# Fitting an antibody to the arginine-rich face of a HicA toxin

Arginine is a demanding residue to bury. Its charged tip needs acids or hydrogen-bond acceptors, while its flat face and long stem can lie against aromatic rings. The site considered here, on a HicA-family addiction module toxin, presented several arginines on neighbouring strands, mixed with small hydrophobic residues and bordered by a polar loop. An antibody Fv had to accommodate them all.

Target sequence: MSPKLPVVSAREAVRVFERLGYEVVRQRGSHMRLLHPKDTARQPLTIPDHPTLKPGLLRKLIRDAQLDVEEFRRLLRA

Starting Fv: VH: EVQLQQSGPELVKPGASVKVSCKASGYTYTNAEVYWVKQNHGESLEWIAYIRTFDGAAFYNQKFQGKATVTLDKSSSTAFMHLNSLTSEDSAVYYCARQEGHVAFWGQGTLVTVSA VL: QAVVTQESALTTSPGETVTLTCRSSTGAVTTRNYANWVQEKPDHLFSGLIGVFFYRAPGVPARFSGSLTGDKAVLTITGAQTEDEAIYFCALDYNDYTVFGGGTKLTVL

Predicted starting complex, target first:
């Protein structure tokens, strides 16, 4: 069975992407912009600072960051 | 390569309004920030605003609150800046710049001349 | 609001290393100011030169580099060339707003 998409807050997701090497470059309003300083194949991310991210958004963030769900879950627990 | 094409020069009377366009092409990321910059006669640069292409949210330099309004048409990949109640002090070259990832790409500039 | 200060003019010669600085009125320039550098050539031709995280823009020669040194952002041109004669602006992000420096006119004789 494929790993299920976890339910995470914006802050939890940001921590995963930071472990992948992303940095938060600004937060204006309720949204954070993340850039990867070295790997340009990892796309910019915009993450609303919500207590629970919508599943569709989380899937898009994982894809844009060049991850899959299993890798995301692994980084979430590290 | 990212290219930004701005609308042509404007010659307008005091009290009028102008809408400058900035069409993006050749970009890699759809999630970008578009900045608007005023270049004054002394060659100094002032940041006016930016608009986030993710959701169209705009953020303004307080100096330009009420003067400038920025918008985005995602379907045409075109950002707009509307300047109202123009005076001679608004005469300048206006640029858009698109921050794509780490680097910004600049438009060619739009000359706005306010003359009685 | 913050003021960003650059040298108004610098003169160098071909082959020399030149350093342009960018200072913040609010204190030391840090990585959170996301310093970036823009080159203006004649006829108001603006090009991004050094982006956030000191990333060199595509096509920009390796002689251009950005760094933080002491309390300031620095643009270094190692082995300046005559085509590097231009006006160089730095921009600093202050979370809620962005401020440009006054620009440095670099002359290469």
């Amino acid at each position: 069975m494929s790993p299920k998409l976890p339910v995470v807050s914006a802050r939890e997701a940001v921590r995963v992407f930071e472990r992948l090497g992303y940095e938060v470059v600004r937060q204006r309003g309720s949204h954070m912009r993340l850039l990867h300083p070295k790997d340009t194949a990892r796309q910019p991310l915009t993450i609303p600072d919500h207590p629970t991210l919508k599943p569709g958004l989380l899937r898009k963030l994982i894809r844009d960051a060049q991850l899959d769900v299993e890798e995301f879950r692994r980084l979430l627990r590290a | 390569e990212v290219q930004l094409q701005q609308s042509g020069p404007e010659l307008v009377k005091p009290g009028a309004s102008v809408k400058v366009s900035c069409k993006a092409s050749g970009y890699t990321y759809t999630n970008a920030e578009v900045y608007w910059v005023k270049q004054n006669h002394g060659e100094s640069l002032e940041w006016i605003a930016y608009i986030r292409t993710f959701d169209g949210a705009a953020f303004y330099n307080q100096k330009f609150q009420g003067k400038a309004t920025v918008t985005l048409d995602k379907s045409s990949s075109t950002a707009f800046m509307h300047l109202n109640s123009l005076t001679s002090e608004d005469s300048a070259v206006y640029y858009c710049a698109r921050q794509e990832g780490h680097v910004a790409f600049w438009g060619q500039g739009t000359l706005v001349t306010v003359s009685a | 609001q913050a003021v960003v200060t650059q040298e108004s003019a610098l003169t160098t010669s071909p082959g020399e290393t030149v350093t342009l600085t960018c200072r913040s009125s609010t204190g030391a320039v840090t990585t959170r100011n996301y310093a970036n550098w823009v080159q203006e050539k004649p006829d108001h031709l603006f090009s991004g030169l050094i982006g956030v995280f000191f990333y060199r823009a595509p096509g920009v020669p390796a002689r251009f580099s950005g760094s933080l040194t002491g309390d300031k952002a620095v643009l270094t041109i190692t082995g300046a060339q005559t085509e590097d004669e231009a006006i160089y602006f730095c921009a600093l992000d202050y979370n809620d707003y962005t401020v440009f420096g006054g620009g440095t006119k670099l002359t290469v004789l």

Nothing was tested at the bench: all structures and effects on binding were computed. Numbering runs sequentially along each chain rather than by an antibody convention. Binder residues are marked heavy or light, and all others belong to the target. Each candidate was built on the running best, and its substitutions were kept only if it came out ahead.

Candidate 1. The heavy Y29→F variant, set against the starting design, was predicted to be a weaker binder. In CDR-H1, the tyrosine had hydrogen-bonded to the backbone of target T40 and rested against Q43 and P44. With phenylalanine, the complex could not be modelled reliably. Only the hydroxyl had been removed, suggesting that it helped locate the ring on this target loop.

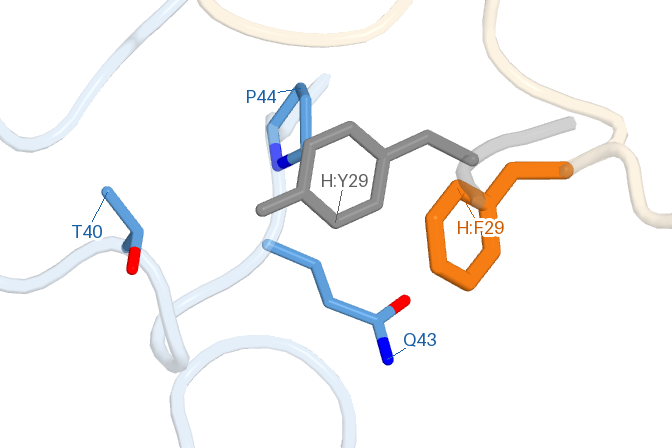
Heavy Y29→F beside target T40, Q43 and P44, with the old side chain gray, the new one orange and target residues blue. The close-ups each come from a single predicted structure, whose polar contacts are dashed; the description keeps to bonds found in a majority of the models.

Candidate 2. Upon heavy Q99→E + light N95→D, the complex was predicted to form more readily. In CDR-H3, the glutamine had only grazed target R33, whereas the glutamate made a salt bridge with R26. In CDR-L3, light position 95 exchanged a backbone hydrogen bond to R28 for hydrogen bonds to the G29 backbone. Heavy E33 switched its salt bridge from R26 to R28, and heavy Y29 lost its bond to T40 but reached L35. Extra negative charge plausibly suited this basic surface, although neither substitution could be credited alone. The pair became part of the running best.

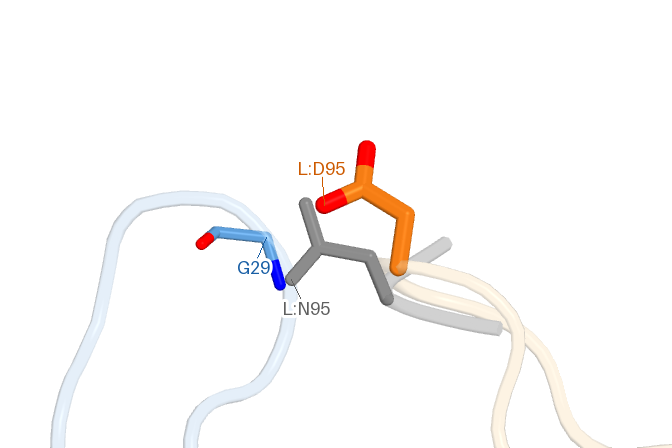
Light N95→D near target G29, with the old binder overlaid on the new pose.

Candidate 3. If tested, heavy N31→Q would be expected to come out behind the running best. This CDR-H1 asparagine had hydrogen-bonded to target R33, T46 and the backbone of P44, while also lying against P44. Glutamine retained only the bond to T46. The amide was unchanged, so the extra methylene probably carried it beyond its closely spaced partners.

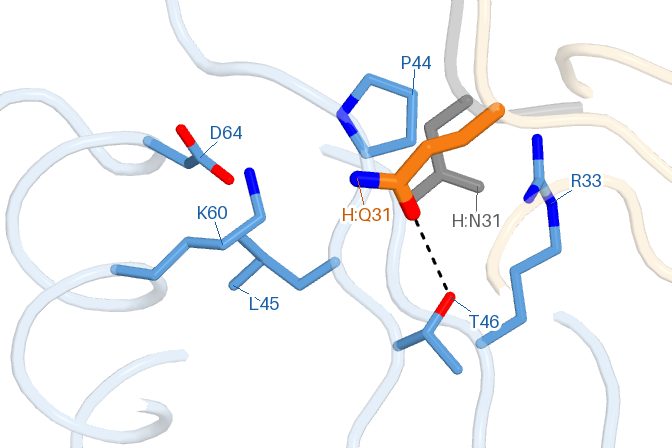
Heavy N31→Q among target R33, P44, L45, T46, K60 and D64.

Candidate 4. The light N36→Q + light D93→W variant bound more weakly than the running best in the prediction. Light D93, in CDR-L3, had formed salt bridges with target R26 and R28, while tryptophan merely leaned on R26. In CDR-L1, light position 36 lost its faint touch on R26, and the antibody settled differently overall. Losing the acid was the likelier cause, though the pairing left that uncertain.

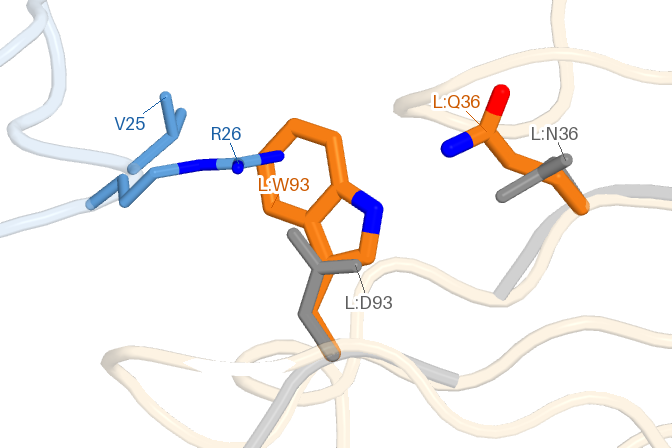
Light D93→W and light N36→Q near target V25 and R26, with the old binder overlaid on the new pose.

Candidate 5. With heavy Y35→G, the modelled complex formed less readily. In the running best, this CDR-H1 tyrosine lay against target R28 and hydrogen-bonded to it. Glycine made no lasting contact, and heavy H102 and light Y34 lost contacts with V25 and Q27, respectively. The tyrosine had apparently supported the arginine with both a broad surface and a polar group.

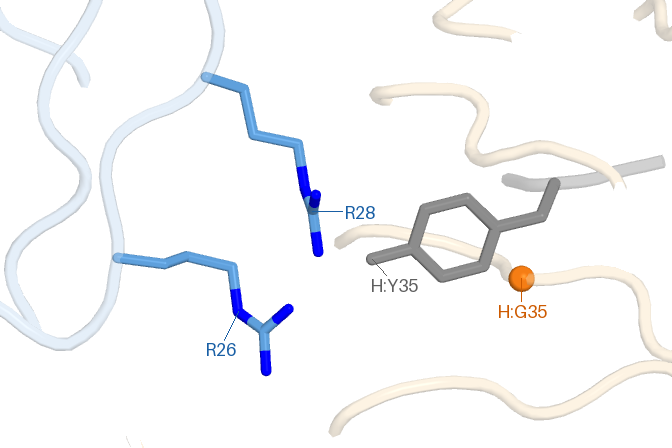
Heavy Y35→G near target R26 and R28.

Candidate 6. Heavy Y35→R was predicted to finish behind the running best. The tyrosine's hold on target R28 gave way to a positive charge sitting near R26. Arginine was large and could form hydrogen bonds, but it probably repelled the residues it faced.

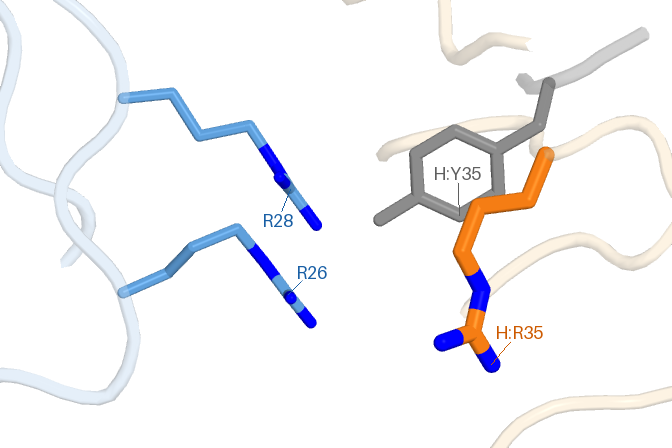
Heavy Y35→R facing target R26 and R28.

Candidate 7. The light D93→S variant was computed to be a weaker binder than the running best. Serine hydrogen-bonded to target R26 but could not reproduce the aspartate's salt bridges with R26 and R28. Nearby, light D95 lost its backbone bond to G29. Since neither a small polar group nor the earlier large ring had sufficed, the charge itself seemed to matter.

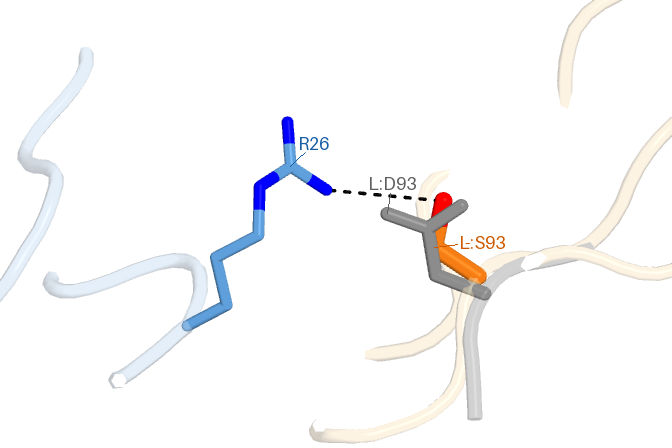
Light D93→S beside target R26, with the old binder overlaid on the new pose.

Candidate 8. Upon heavy Y35→S, the predicted complex formed less readily. Serine offered a hydroxyl, but on too short a stem to take over the tyrosine's contacts with target R28, and it found no stable partner. Together with glycine and arginine, this suggested that the position needed reach without positive charge.

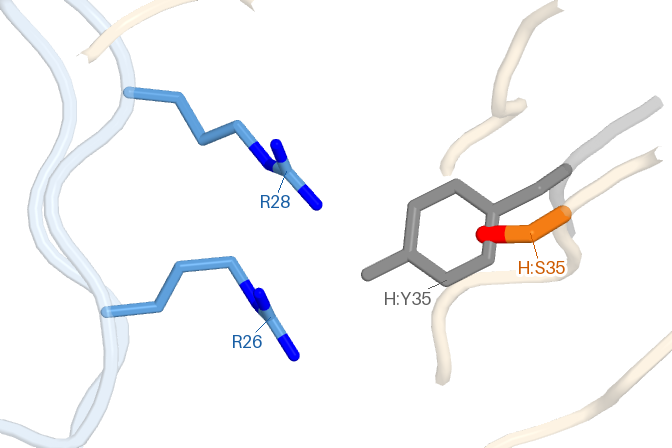
Heavy Y35→S near target R26 and R28.

Candidate 9. In a test, light D96→E would be expected to come out about level with the running best. This CDR-L3 aspartate had only brushed target G29, and glutamate brushed R28 and G29 without forming a salt bridge. Lengthening an acid at the rim of the interface apparently mattered little, and the aspartate stayed.

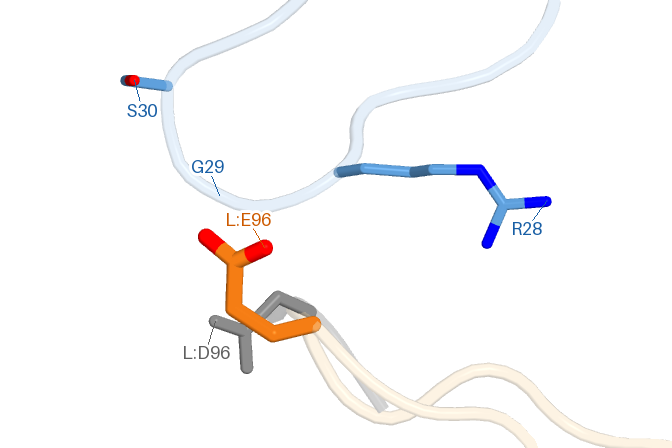
Light D96→E near target R28, G29 and S30.

Candidate 10. The heavy R52→E + light T30→A variant was a roughly equivalent binder by prediction. In CDR-H2, the arginine had hydrogen-bonded to target H31 and lain against H31 and T46. Glutamate instead touched and hydrogen-bonded to T46, as the Fv repositioned. Light position 30, in CDR-L1, had no persistent contact in either form. The new contacts may have offset the lost ones, and neither substitution was kept.

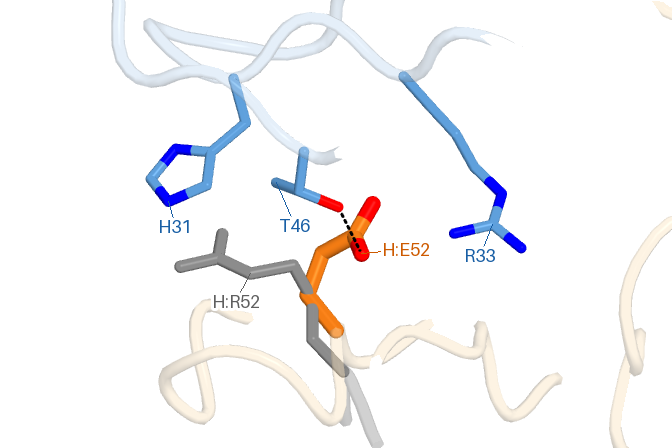
Heavy R52→E near target H31, R33 and T46.

Candidate 11. Upon heavy E33→R, the complex was predicted to form far less readily. This CDR-H1 glutamate had made a salt bridge with target R28, and the variant yielded no trustworthy arrangement. Unlike heavy R52, it had been paired with an opposite charge. Reversal here probably both removed that attraction and pushed a cation toward target R26, R28 and R33.

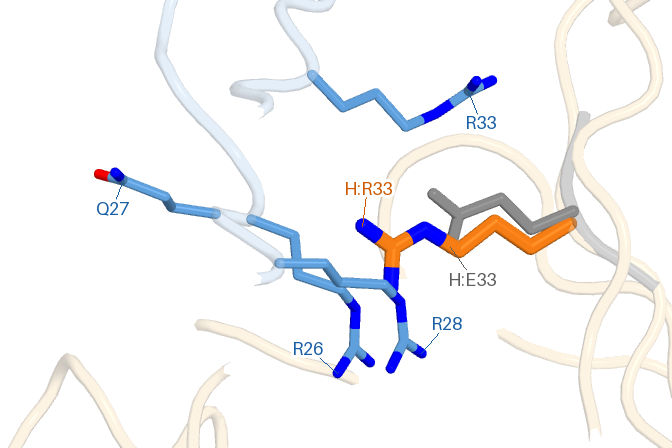
Heavy E33→R overlaid on the earlier design's pose, near target R26, Q27, R28 and R33.

Candidate 12. Heavy Y50→H + light N36→H was expected to trail the running best. In CDR-H2, histidine lay against target R28 as the tyrosine had, while light position 36 again lost its marginal contact with R26. Heavy E33 moved its salt bridge from R28 to R26. The smaller ring may have supported R28 less well, but the contacts did not clearly explain the result or assign it to either substitution.

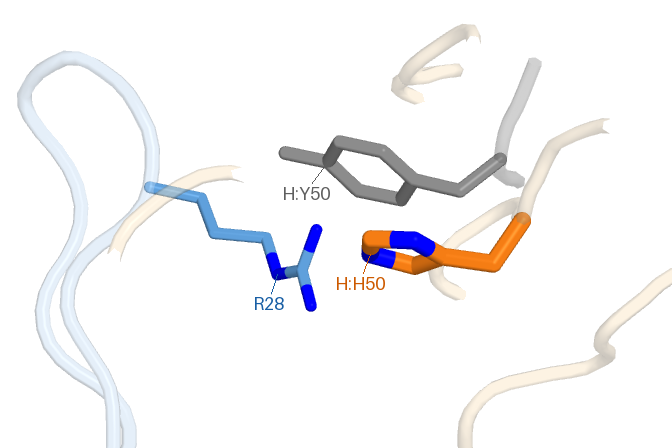
Heavy Y50→H against target R28.

Candidate 13. The heavy Y29→I + heavy Y50→E variant, compared with the running best, was a weaker predicted binder. Heavy Y29 had covered target L35, T40 and P44, whereas isoleucine reached only P44. Heavy E50 stayed against R28 and added a salt bridge, but in the altered orientation heavy E33 and heavy Y35 both let go of that arginine. The new acid seemed to displace existing partners, although its effect could not be separated from the isoleucine's.

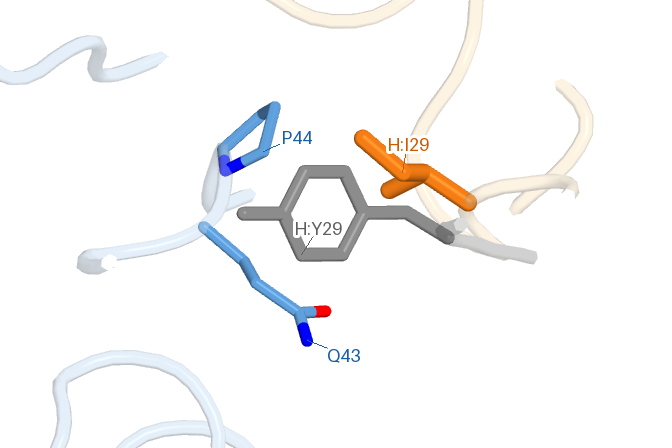
Heavy Y29→I near target Q43 and P44, with the old binder overlaid on the new pose.

Candidate 14. With heavy Y29→F, now made on the running best from candidate 2, the complex was computed to form far less readily. The tyrosine had lain against target L35, T40 and P44, and phenylalanine again gave no dependable structure. This running best lacked the tyrosine's hydrogen bond to T40, so loss of that bond could not be the whole explanation. The contacts left open why the hydroxyl mattered so much.

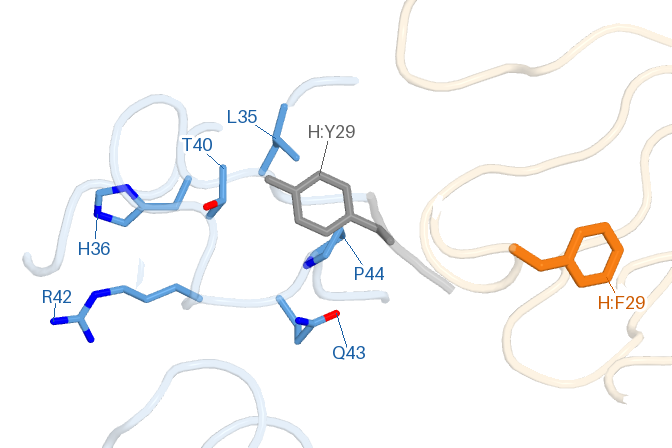
Heavy Y29→F overlaid on the earlier design's pose, near target L35, H36, T40, R42, Q43 and P44.

Candidate 15. If tested, heavy G101→K would be expected to come out far ahead of the running best. In CDR-H3, glycine had scarcely reached target L35, while lysine lay against T40 and the Fv reseated itself. The backbone of heavy T28 gained a hydrogen bond to Q43, and heavy Y29 regained its bond to T40. Heavy E33 switched from R28 to R26, and heavy Y35 lost its bond to R28. The lysine made no salt bridge, so the gain may have come from its long stem and the new fit against the target loop. It was carried into the running best.

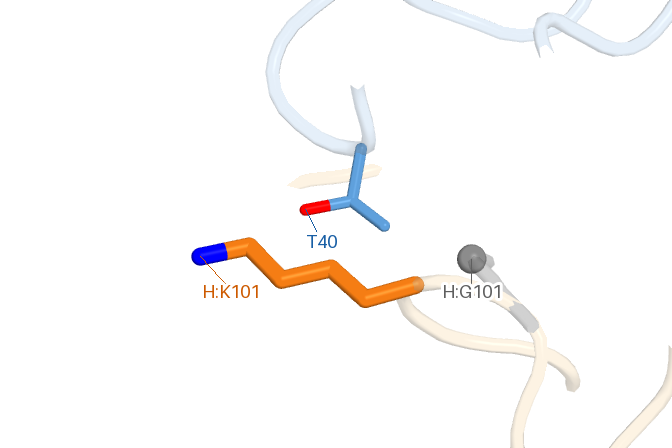
Heavy G101→K against target T40, with the old binder overlaid on the new pose.

Candidate 16. The heavy F59→G variant, set against this new running best, was predicted to bind more weakly. The CDR-H2 ring had rested on target R28, and glycine left that contact empty. The Fv moved, its acids changed partners, and the backbones of heavy T28 and heavy T30 lost their hydrogen bonds to Q43. The ring may therefore have steadied an orientation on which distant contacts depended.

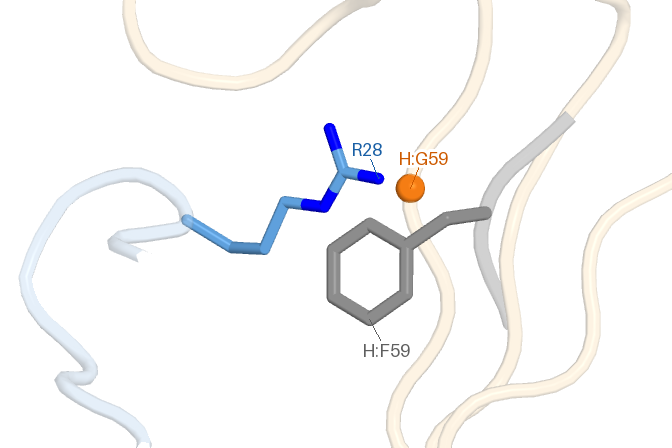
Heavy F59→G beside target R28.

The best design overall was candidate 15, carrying heavy Q99→E + heavy G101→K + light N95→D. It was predicted to bind far better than the start, with a confidently modelled interface.

Final Fv: VH: EVQLQQSGPELVKPGASVKVSCKASGYTYTNAEVYWVKQNHGESLEWIAYIRTFDGAAFYNQKFQGKATVTLDKSSSTAFMHLNSLTSEDSAVYYCAREEKHVAFWGQGTLVTVSA VL: QAVVTQESALTTSPGETVTLTCRSSTGAVTTRNYANWVQEKPDHLFSGLIGVFFYRAPGVPARFSGSLTGDKAVLTITGAQTEDEAIYFCALDYDDYTVFGGGTKLTVL

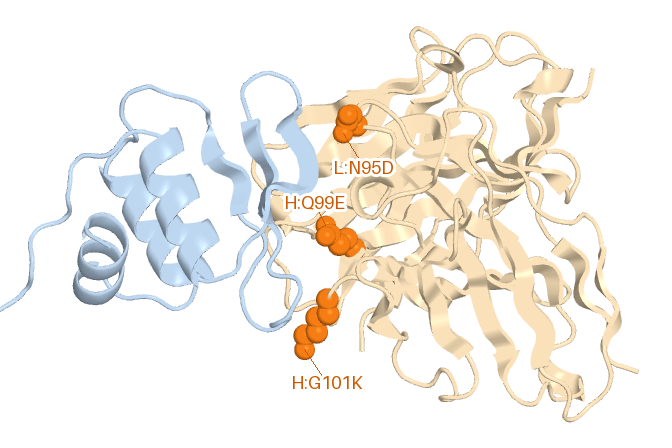
The whole final complex, with the target pale blue, the binder pale orange and side chains that differ from the start shown as orange spheres.

The predictions favored acids facing the target's arginines. In the final model, heavy E33 paired with R26 and R33, heavy E99 with R33, and light D93 with R26. Aromatic rings at heavy Y50 and heavy F59 lay against R28. Tyrosine was also preferred at heavy position 35, although that was tested only before the Fv reseated.

Along the target's T40–T46 stretch, the predictions favored tyrosine at heavy position 29, the short amide of heavy N31, and lysine over glycine at heavy position 101. Heavy H102 and light Y34, F53 and Y55 covered the adjoining surface around V25, L35 and P37, but were never varied. Light position 96, and the pair of heavy 52 and light 30, tolerated the changes tried.

The changes to avoid, by these predictions, were positive charge at heavy 33 or 35, loss of the acid at light 93, removal of the rings beside R28, a longer amide at heavy 31, and loss of the hydroxyl from heavy Y29.